# Designing an antibody against a plant P-type ATPase A domain

The binder covers a patch of strands and loops on the A domain of a land-plant P-type ATPase, where charged and hydrophobic side chains lie together. It is an antibody Fv, numbered sequentially along each chain. All structures and binding effects here come from computation, not measurement.

Target sequence: MARLAPKAKILRDGKWNEKDASMLVPGDMISIKLGDIIPADARLLDGDPLKIDQSALTGESLPVTKGPGDGVYSGSTCKQGEMEAVVLATGVHTFFGKAAHLVDSINQVGHFQKVSTKR

Starting design: VH: EVQLVESGGSVVQPGRALRLSCAASGITINKVILYWVRQAPGKGLEWLGYIRPRRDKAYYADSVKGRFTISRDNSKNTLYLQMNSLRIEDTAVYYCAKDPVDLEDPLHPDEVWGQGTTVTVSS VL: QSVLTQPRSVSGSPGQSVTISCTGTSSDVVNYDSVSWYQQHPGKAPKFMIYDASDRPSGVPDRFSGSKSGNTASLIISGLQAEDEADYYCSSWDSSGTYVFGGGTQLTVL

Modelled complex:
Amino acid sequence: MARLAPKAKILRDGKWNEKDASMLVPGDMISIKLGDIIPADARLLDGDPLKIDQSALTGESLPVTKGPGDGVYSGSTCKQGEMEAVVLATGVHTFFGKAAHLVDSINQVGHFQKVSTKR
Amino acid sequence: EVQLVESGGSVVQPGRALRLSCAASGITINKVILYWVRQAPGKGLEWLGYIRPRRDKAYYADSVKGRFTISRDNSKNTLYLQMNSLRIEDTAVYYCAKDPVDLEDPLHPDEVWGQGTTVTVSS
Amino acid sequence: QSVLTQPRSVSGSPGQSVTISCTGTSSDVVNYDSVSWYQQHPGKAPKFMIYDASDRPSGVPDRFSGSKSGNTASLIISGLQAEDEADYYCSSWDSSGTYVFGGGTQLTVL
């Protein structure tokens, strides 16, 4: 079983609320802080730079530093910092949720394809 | 539409202070991430720091920490770089830049740079 | 010493492809999948070309592409044109929580 975040801190109707991560859609604003499992592929907006543990996804043990403007992957873990972010992709549309791409792109871990967030 | 205009660069002696301004138009500075970058003559780019849009918390490169202060005045829509204890190695073109992330339109990143202002520190 | 290492110069002929590399220490590039690339013409401010290693901002032609393999990020310019002659910088957040630029690469078009 992968420990994906079952809940996320989401900004809806001007208020931060804790909701099931399954309710996230592209364009949602989320808050990421120490201890959180990143609930979706997201782009970092405003906050303190993060240390992100991607070992469950890539096998690489050293945390990476990410700041405003950077992308983060669903399933990684925040080890330091606090940042607001915008959801880019959820579920099967996340970089690692596309199982066929993992086989073909093993040396491209850390990249993710832009998923349309607009209709 | 979106423009960043730096000003305040001049020729100053070592040990003096100087304040640079970055006037923004077409955006609201407390809704975007702005940072300072400098480039010494014939050299590469050096990030200096930024200030969070919604807090008065700033981050600095080690090379300028303790000497430079980043601040903003929302009523004037202007970012500032206060440079104290200037050294000859601070001679550079100083740029103000908007991070591609826009807190009001985060799905459509757009990057903007000013044209720079020149600071010369010499005896 | 720059944390991000780039070749000092590269060259290519019009219509060809060139690759500019950006190599960090194991903690700065291999673990940072969010490398950005900037183009700078002489006397001008830099222009943002690539973010998150491979994404293009609006208005950047698709002949500019980025990739990452191991501890090296690459900017690939296909269909090389005369106006591509410029300096190119990679950038990333470093392990100390500050933002860093590579030393820069001068691209000469024939």

Each trial modifies the parent sequence, meaning the best design so far.

## Trial 1: heavy-chain R54Y, light-chain Y32E/W93E

Problem: If these substitutions are made, does binding suffer?

Solution: Yes, predicted binding suffers, and the parent sequence stays. The binder sits differently: heavy-chain position 54 loses its salt bridges to target Asp46 and Glu84, and light-chain position 93 leaves target Gly67 and Pro68 for Leu102. No single substitution can be blamed.

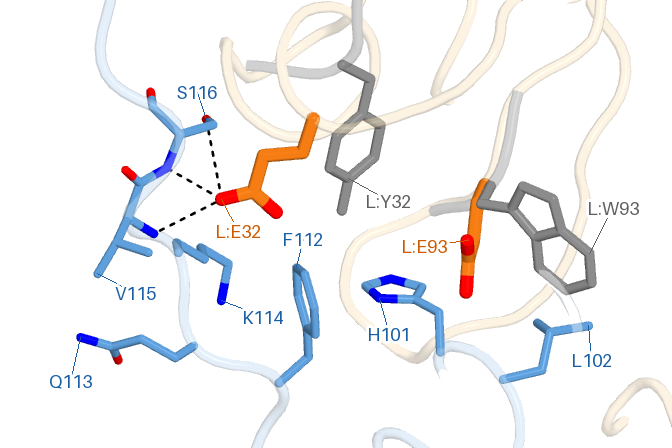
Light-chain Y32E/W93E near target Leu102 and Lys114, with the old binder laid onto the new pose, old side chains gray, new ones orange and target residues blue. Here and below, any dashes link polar atoms that lie close in one sampled model; the text counts only contacts that most of the models share.

## Trial 2: light-chain Y32F/S34V/G97K

Problem: Would this variant bind any differently from the parent sequence?

Solution: Yes, far more weakly by prediction, so it is dropped. Light-chain Ser34 originally rests against target Asp70, but the variant cannot be placed reliably, leaving the loss unexplained.

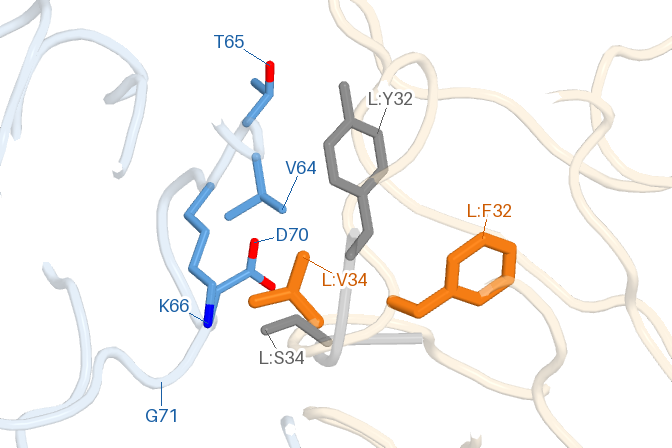
Light-chain Y32F/S34V, laid onto the earlier pose, near target Lys66 and Asp70.

## Trial 3: heavy-chain L103S

Problem: Does L103S make the binder stick better?

Solution: No, modelled binding worsens, and leucine stays. Heavy-chain Leu103 lies against target Leu45 and Asp46, whereas serine only grazes Leu45, probably sacrificing hydrophobic burial.

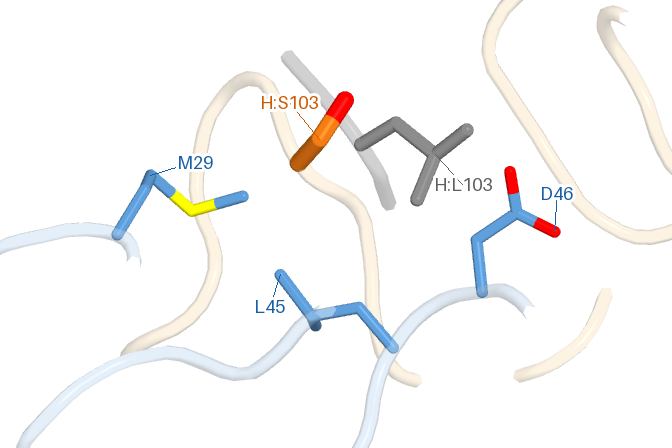
Heavy-chain L103S beside target Met29, Leu45 and Asp46.

## Trial 4: light-chain S34H

Problem: If built, would S34H beat the parent sequence?

Solution: Probably not; it is predicted to fall short, so serine stays. Histidine keeps the contact with target Asp70 and adds hydrogen bonds to Lys66 and the Gly71 backbone. These gains do not explain the loss, though the site may prefer a small residue.

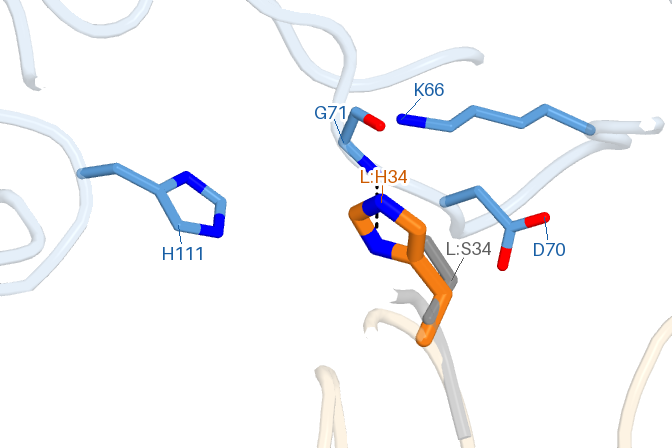
Light-chain S34H beside target Lys66, Asp70 and Gly71.

## Trial 5: heavy-chain R52Q/D105N, light-chain W93R

Problem: True or false: this combination weakens binding.

Solution: True, by prediction, and it is discarded. The binder shifts, and heavy-chain Gln52 lacks arginine's salt bridges to target Asp46 and Asp48. Light-chain Arg93 pairs with target Asp70, while heavy-chain position 105 still makes no lasting contact. Their effects cannot be separated.

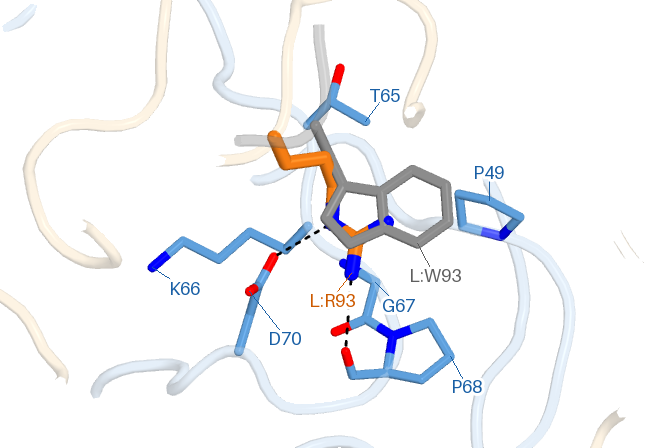
Light-chain W93R beside target Gly67, Pro68 and Asp70.

## Trial 6: heavy-chain I33Q/D99E, light-chain S34R

Problem: Does this set improve binding, or is it a liability?

Solution: It is a large predicted liability and is dropped. The original residues lie along target Pro68, Gly69 and Asp70. With no dependable placement for the variant, the cause remains unclear.

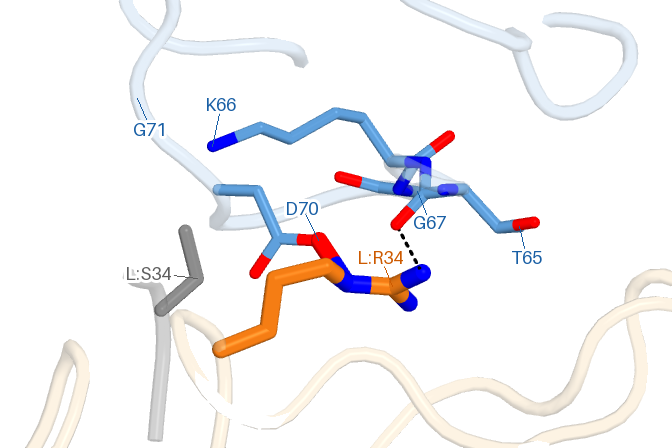
Light-chain S34R near target Lys66, Asp70 and Gly71.

## Trial 7: heavy-chain I33P

Problem: If I33P is made, does binding suffer?

Solution: No, predicted binding actually improves, and I33P joins the parent sequence. Isoleucine touches target Pro68; proline meets Leu45 as the binder shifts. Heavy-chain Leu107 gains target Leu88, although heavy-chain Arg52 loses its bridge to target Asp48. Better hydrophobic seating may outweigh that loss.

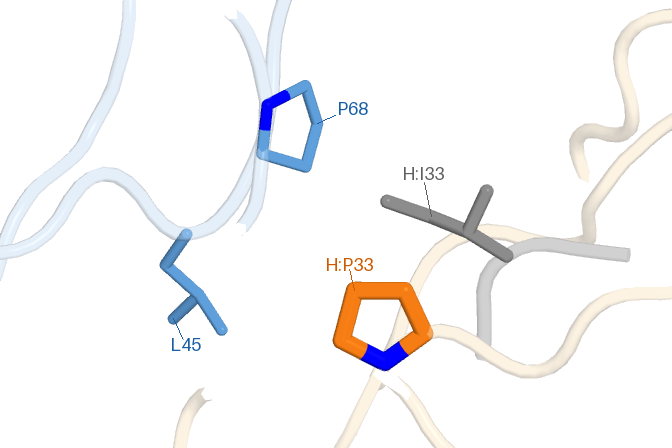
Heavy-chain I33P beside target Leu45 and Pro68.

## Trial 8: light-chain Y51D

Problem: Would Y51D bind any differently from the parent sequence?

Solution: Yes, more weakly in the model, so this framework tyrosine stays. Aspartate replaces packing against target Arg43 with a salt bridge, but the binder moves and heavy-chain Pro33 loses target Leu45. The charge pair apparently cannot repay the disturbance.

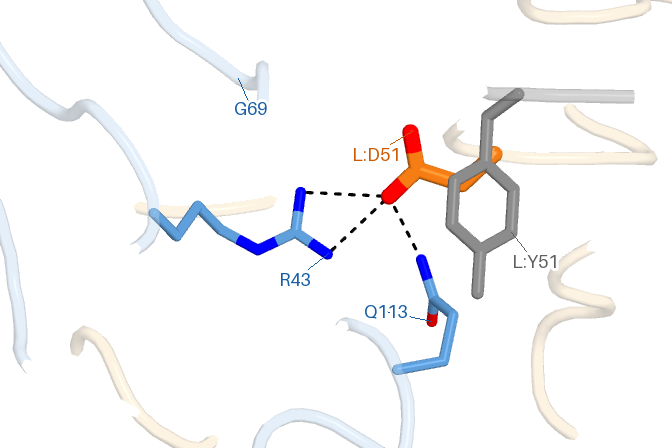
Light-chain Y51D beside target Arg43 and Gln113.

## Trial 9: light-chain N31S

Problem: In your view, does N31S make the binder stick better?

Solution: No, computed binding stays roughly level, and asparagine is retained. Serine gives up target Val64 and Lys66 but preserves the hydrogen bond to the Thr65 backbone, perhaps the more useful contact.

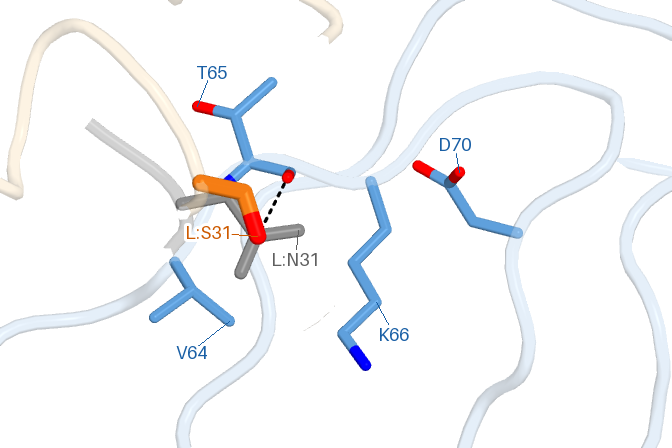
Light-chain N31S beside target Val64, Thr65 and Lys66.

## Trial 10: heavy-chain P53G

Problem: If built, would P53G beat the parent sequence?

Solution: Most likely, yes; predicted binding improves, and P53G carries forward. Proline's packing against target Leu45 and Asp46 gives way to backbone hydrogen bonds from heavy-chain Gly53 and Arg54 to target Asp46. Heavy-chain Arg54 and Arg55 lose their salt bridges to it. Glycine offers flexibility and the backbone NH that proline lacks, plausibly suiting this carboxylate.

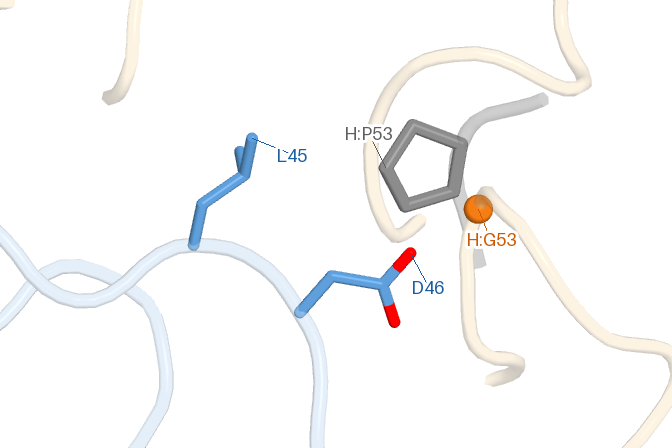
Heavy-chain P53G beside target Leu45 and Asp46.

## Trial 11: heavy-chain P100D/V101I, light-chain D94T

Problem: True or false: these substitutions weaken binding.

Solution: False; modelled binding strengthens, and all are kept. Heavy-chain Asp100 loses proline's contact with target Gly69, heavy-chain Ile101 still covers target Arg43 and Leu45, and light-chain Thr94 retains a backbone hydrogen bond to target Thr65. Heavy-chain Pro33 and Tyr50 gain packing, suggesting a closer fit, but no substitution earns individual credit.

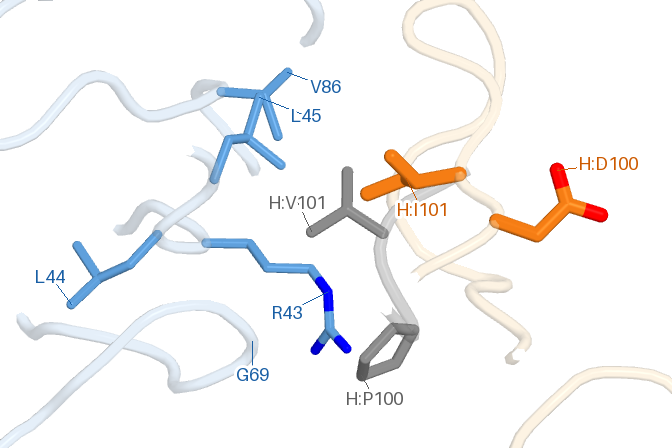
Heavy-chain P100D/V101I near target Arg43, Leu45 and Gly69.

## Trial 12: light-chain G97S

Problem: Does G97S improve binding, or is it a liability?

Solution: Neither; it is predicted to be neutral, and glycine stays. Serine meets target Pro49 more fully, while light-chain Trp93 loses target Pro68, so gains and losses may cancel.

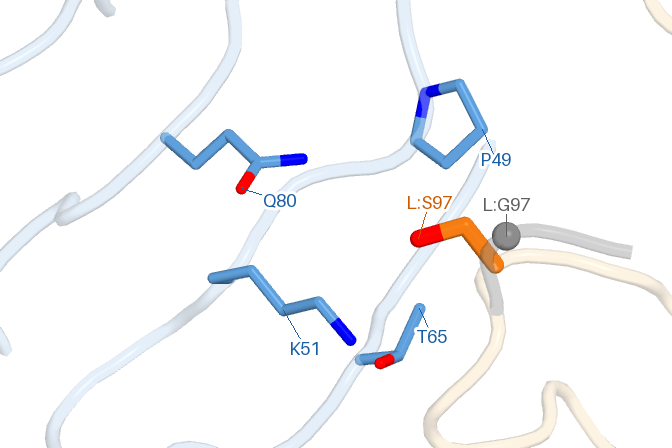
Light-chain G97S beside target Pro49 and Thr65.

## Trial 13: heavy-chain L103Y

Problem: If L103Y is made, does binding suffer?

Solution: Yes, it is expected to suffer, so leucine remains. Leucine now spans target Met29 and Val86, whereas tyrosine keeps only Met29. Together with L103S, this suggests a site for a medium-sized nonpolar side chain.

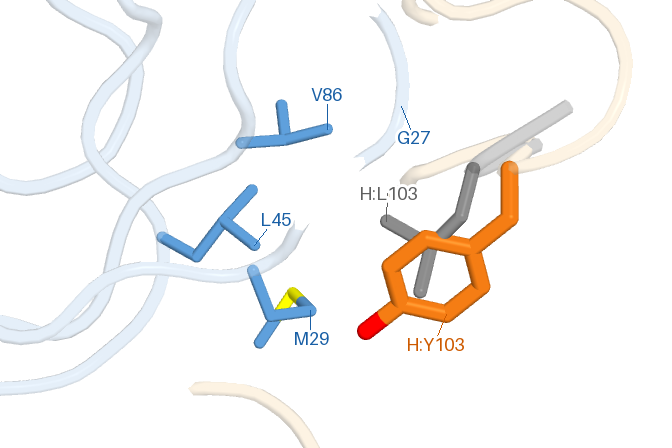
Heavy-chain L103Y beside target Met29 and Val86.

## Trial 14: heavy-chain K57R/P106G, light-chain W93F

Problem: Would this variant bind any differently from the parent sequence?

Solution: Yes, far more weakly by prediction, and it is dropped. Heavy-chain Arg57 loses lysine's salt bridge to target Asp48, heavy-chain Gly106 leaves target Val86 and Leu88, and light-chain Phe93 misses target Pro68 and Asp70. Any of these may contribute.

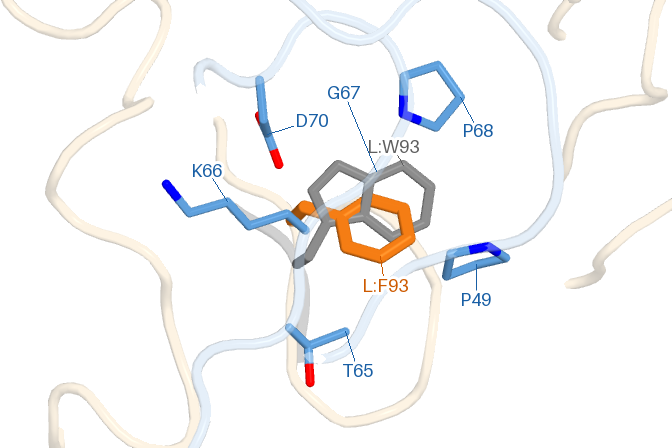
Light-chain W93F beside target Pro49, Pro68 and Asp70.

## Trial 15: light-chain D52Y

Problem: Does D52Y make the binder stick better?

Solution: No, computed binding worsens, and aspartate stays. Tyrosine removes a like-charge pairing with target Asp70 and reaches Arg43 and Leu88. However, heavy-chain Ile101 and Pro106 lose those same partners, suggesting that the ring displaces useful packing.

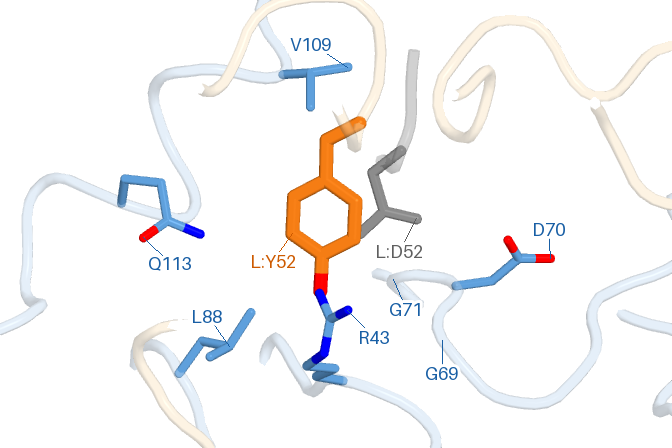
Light-chain D52Y beside target Arg43, Asp70 and Leu88.

## Trial 16: light-chain D55S

Problem: If built, would D55S beat the parent sequence?

Solution: Probably not; they are predicted to be even, and the parent sequence stands. Neither side chain makes lasting contact with the target, which plausibly explains the tie.

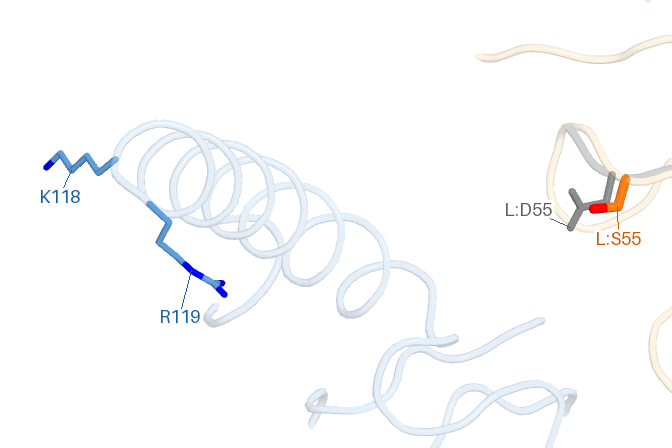
Light-chain D55S with target Lys118 and Arg119.

## Trial 17: light-chain W93L

Problem: True or false: W93L weakens binding.

Solution: True; predicted binding is far weaker, so tryptophan stays. It covers target Pro49 and Thr65 through Pro68 and hydrogen-bonds to Asp70, whereas leucine reaches only Thr65 and Lys66. This isolated substitution suggests that the broad indole matters, consistent with the earlier combinations that replace it.

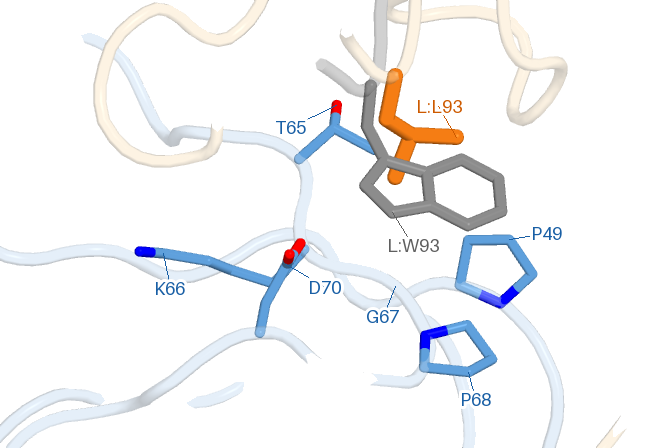
Light-chain W93L beside target Pro49, Lys66, Pro68 and Asp70.

## The resulting design

The best design carries heavy-chain I33P/P53G/P100D/V101I and light-chain D94T. It is predicted to bind far better than the start, with a confidently modelled interface.

Final sequence: VH: EVQLVESGGSVVQPGRALRLSCAASGITINKVPLYWVRQAPGKGLEWLGYIRGRRDKAYYADSVKGRFTISRDNSKNTLYLQMNSLRIEDTAVYYCAKDDIDLEDPLHPDEVWGQGTTVTVSS VL: QSVLTQPRSVSGSPGQSVTISCTGTSSDVVNYDSVSWYQQHPGKAPKFMIYDASDRPSGVPDRFSGSKSGNTASLIISGLQAEDEADYYCSSWTSSGTYVFGGGTQLTVL

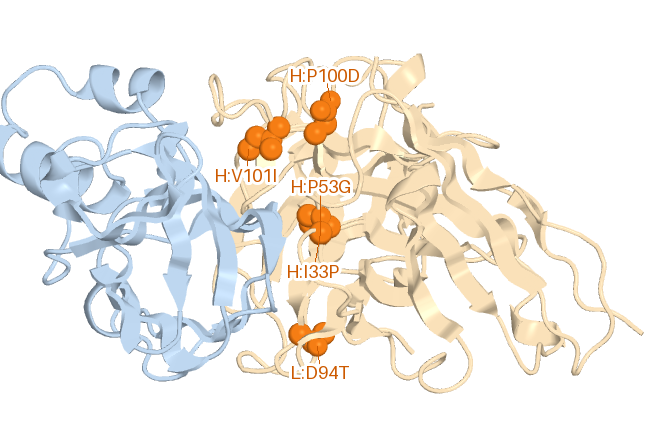
The whole final complex, with the target pale blue, the binder pale orange and side chains that differ from the start as orange spheres.

## What this target wants from a binder

The predictions favor tryptophan at light-chain 93, spread across target Pro49 and Thr65 through Pro68. They also favor nonpolar heavy-chain residues (Pro33, Ile101, Leu103, Pro106 and Leu107) over target Met29, Leu45, Val86 and Leu88, with the most direct evidence for heavy-chain Pro33 and Leu103.

At target Asp46, the models prefer backbone hydrogen bonding, which heavy-chain Gly53 permits. Basic heavy-chain residues at 52, 54, 55 and 57 complement target Asp48, Glu82 and Glu84, although none is tested alone.

The predictions argue against serine or tyrosine at heavy-chain 103, enlarging light-chain Ser34, and light-chain Y51D or D52Y. They favor preserving the surrounding fit over simply adding a hydrogen bond or salt bridge.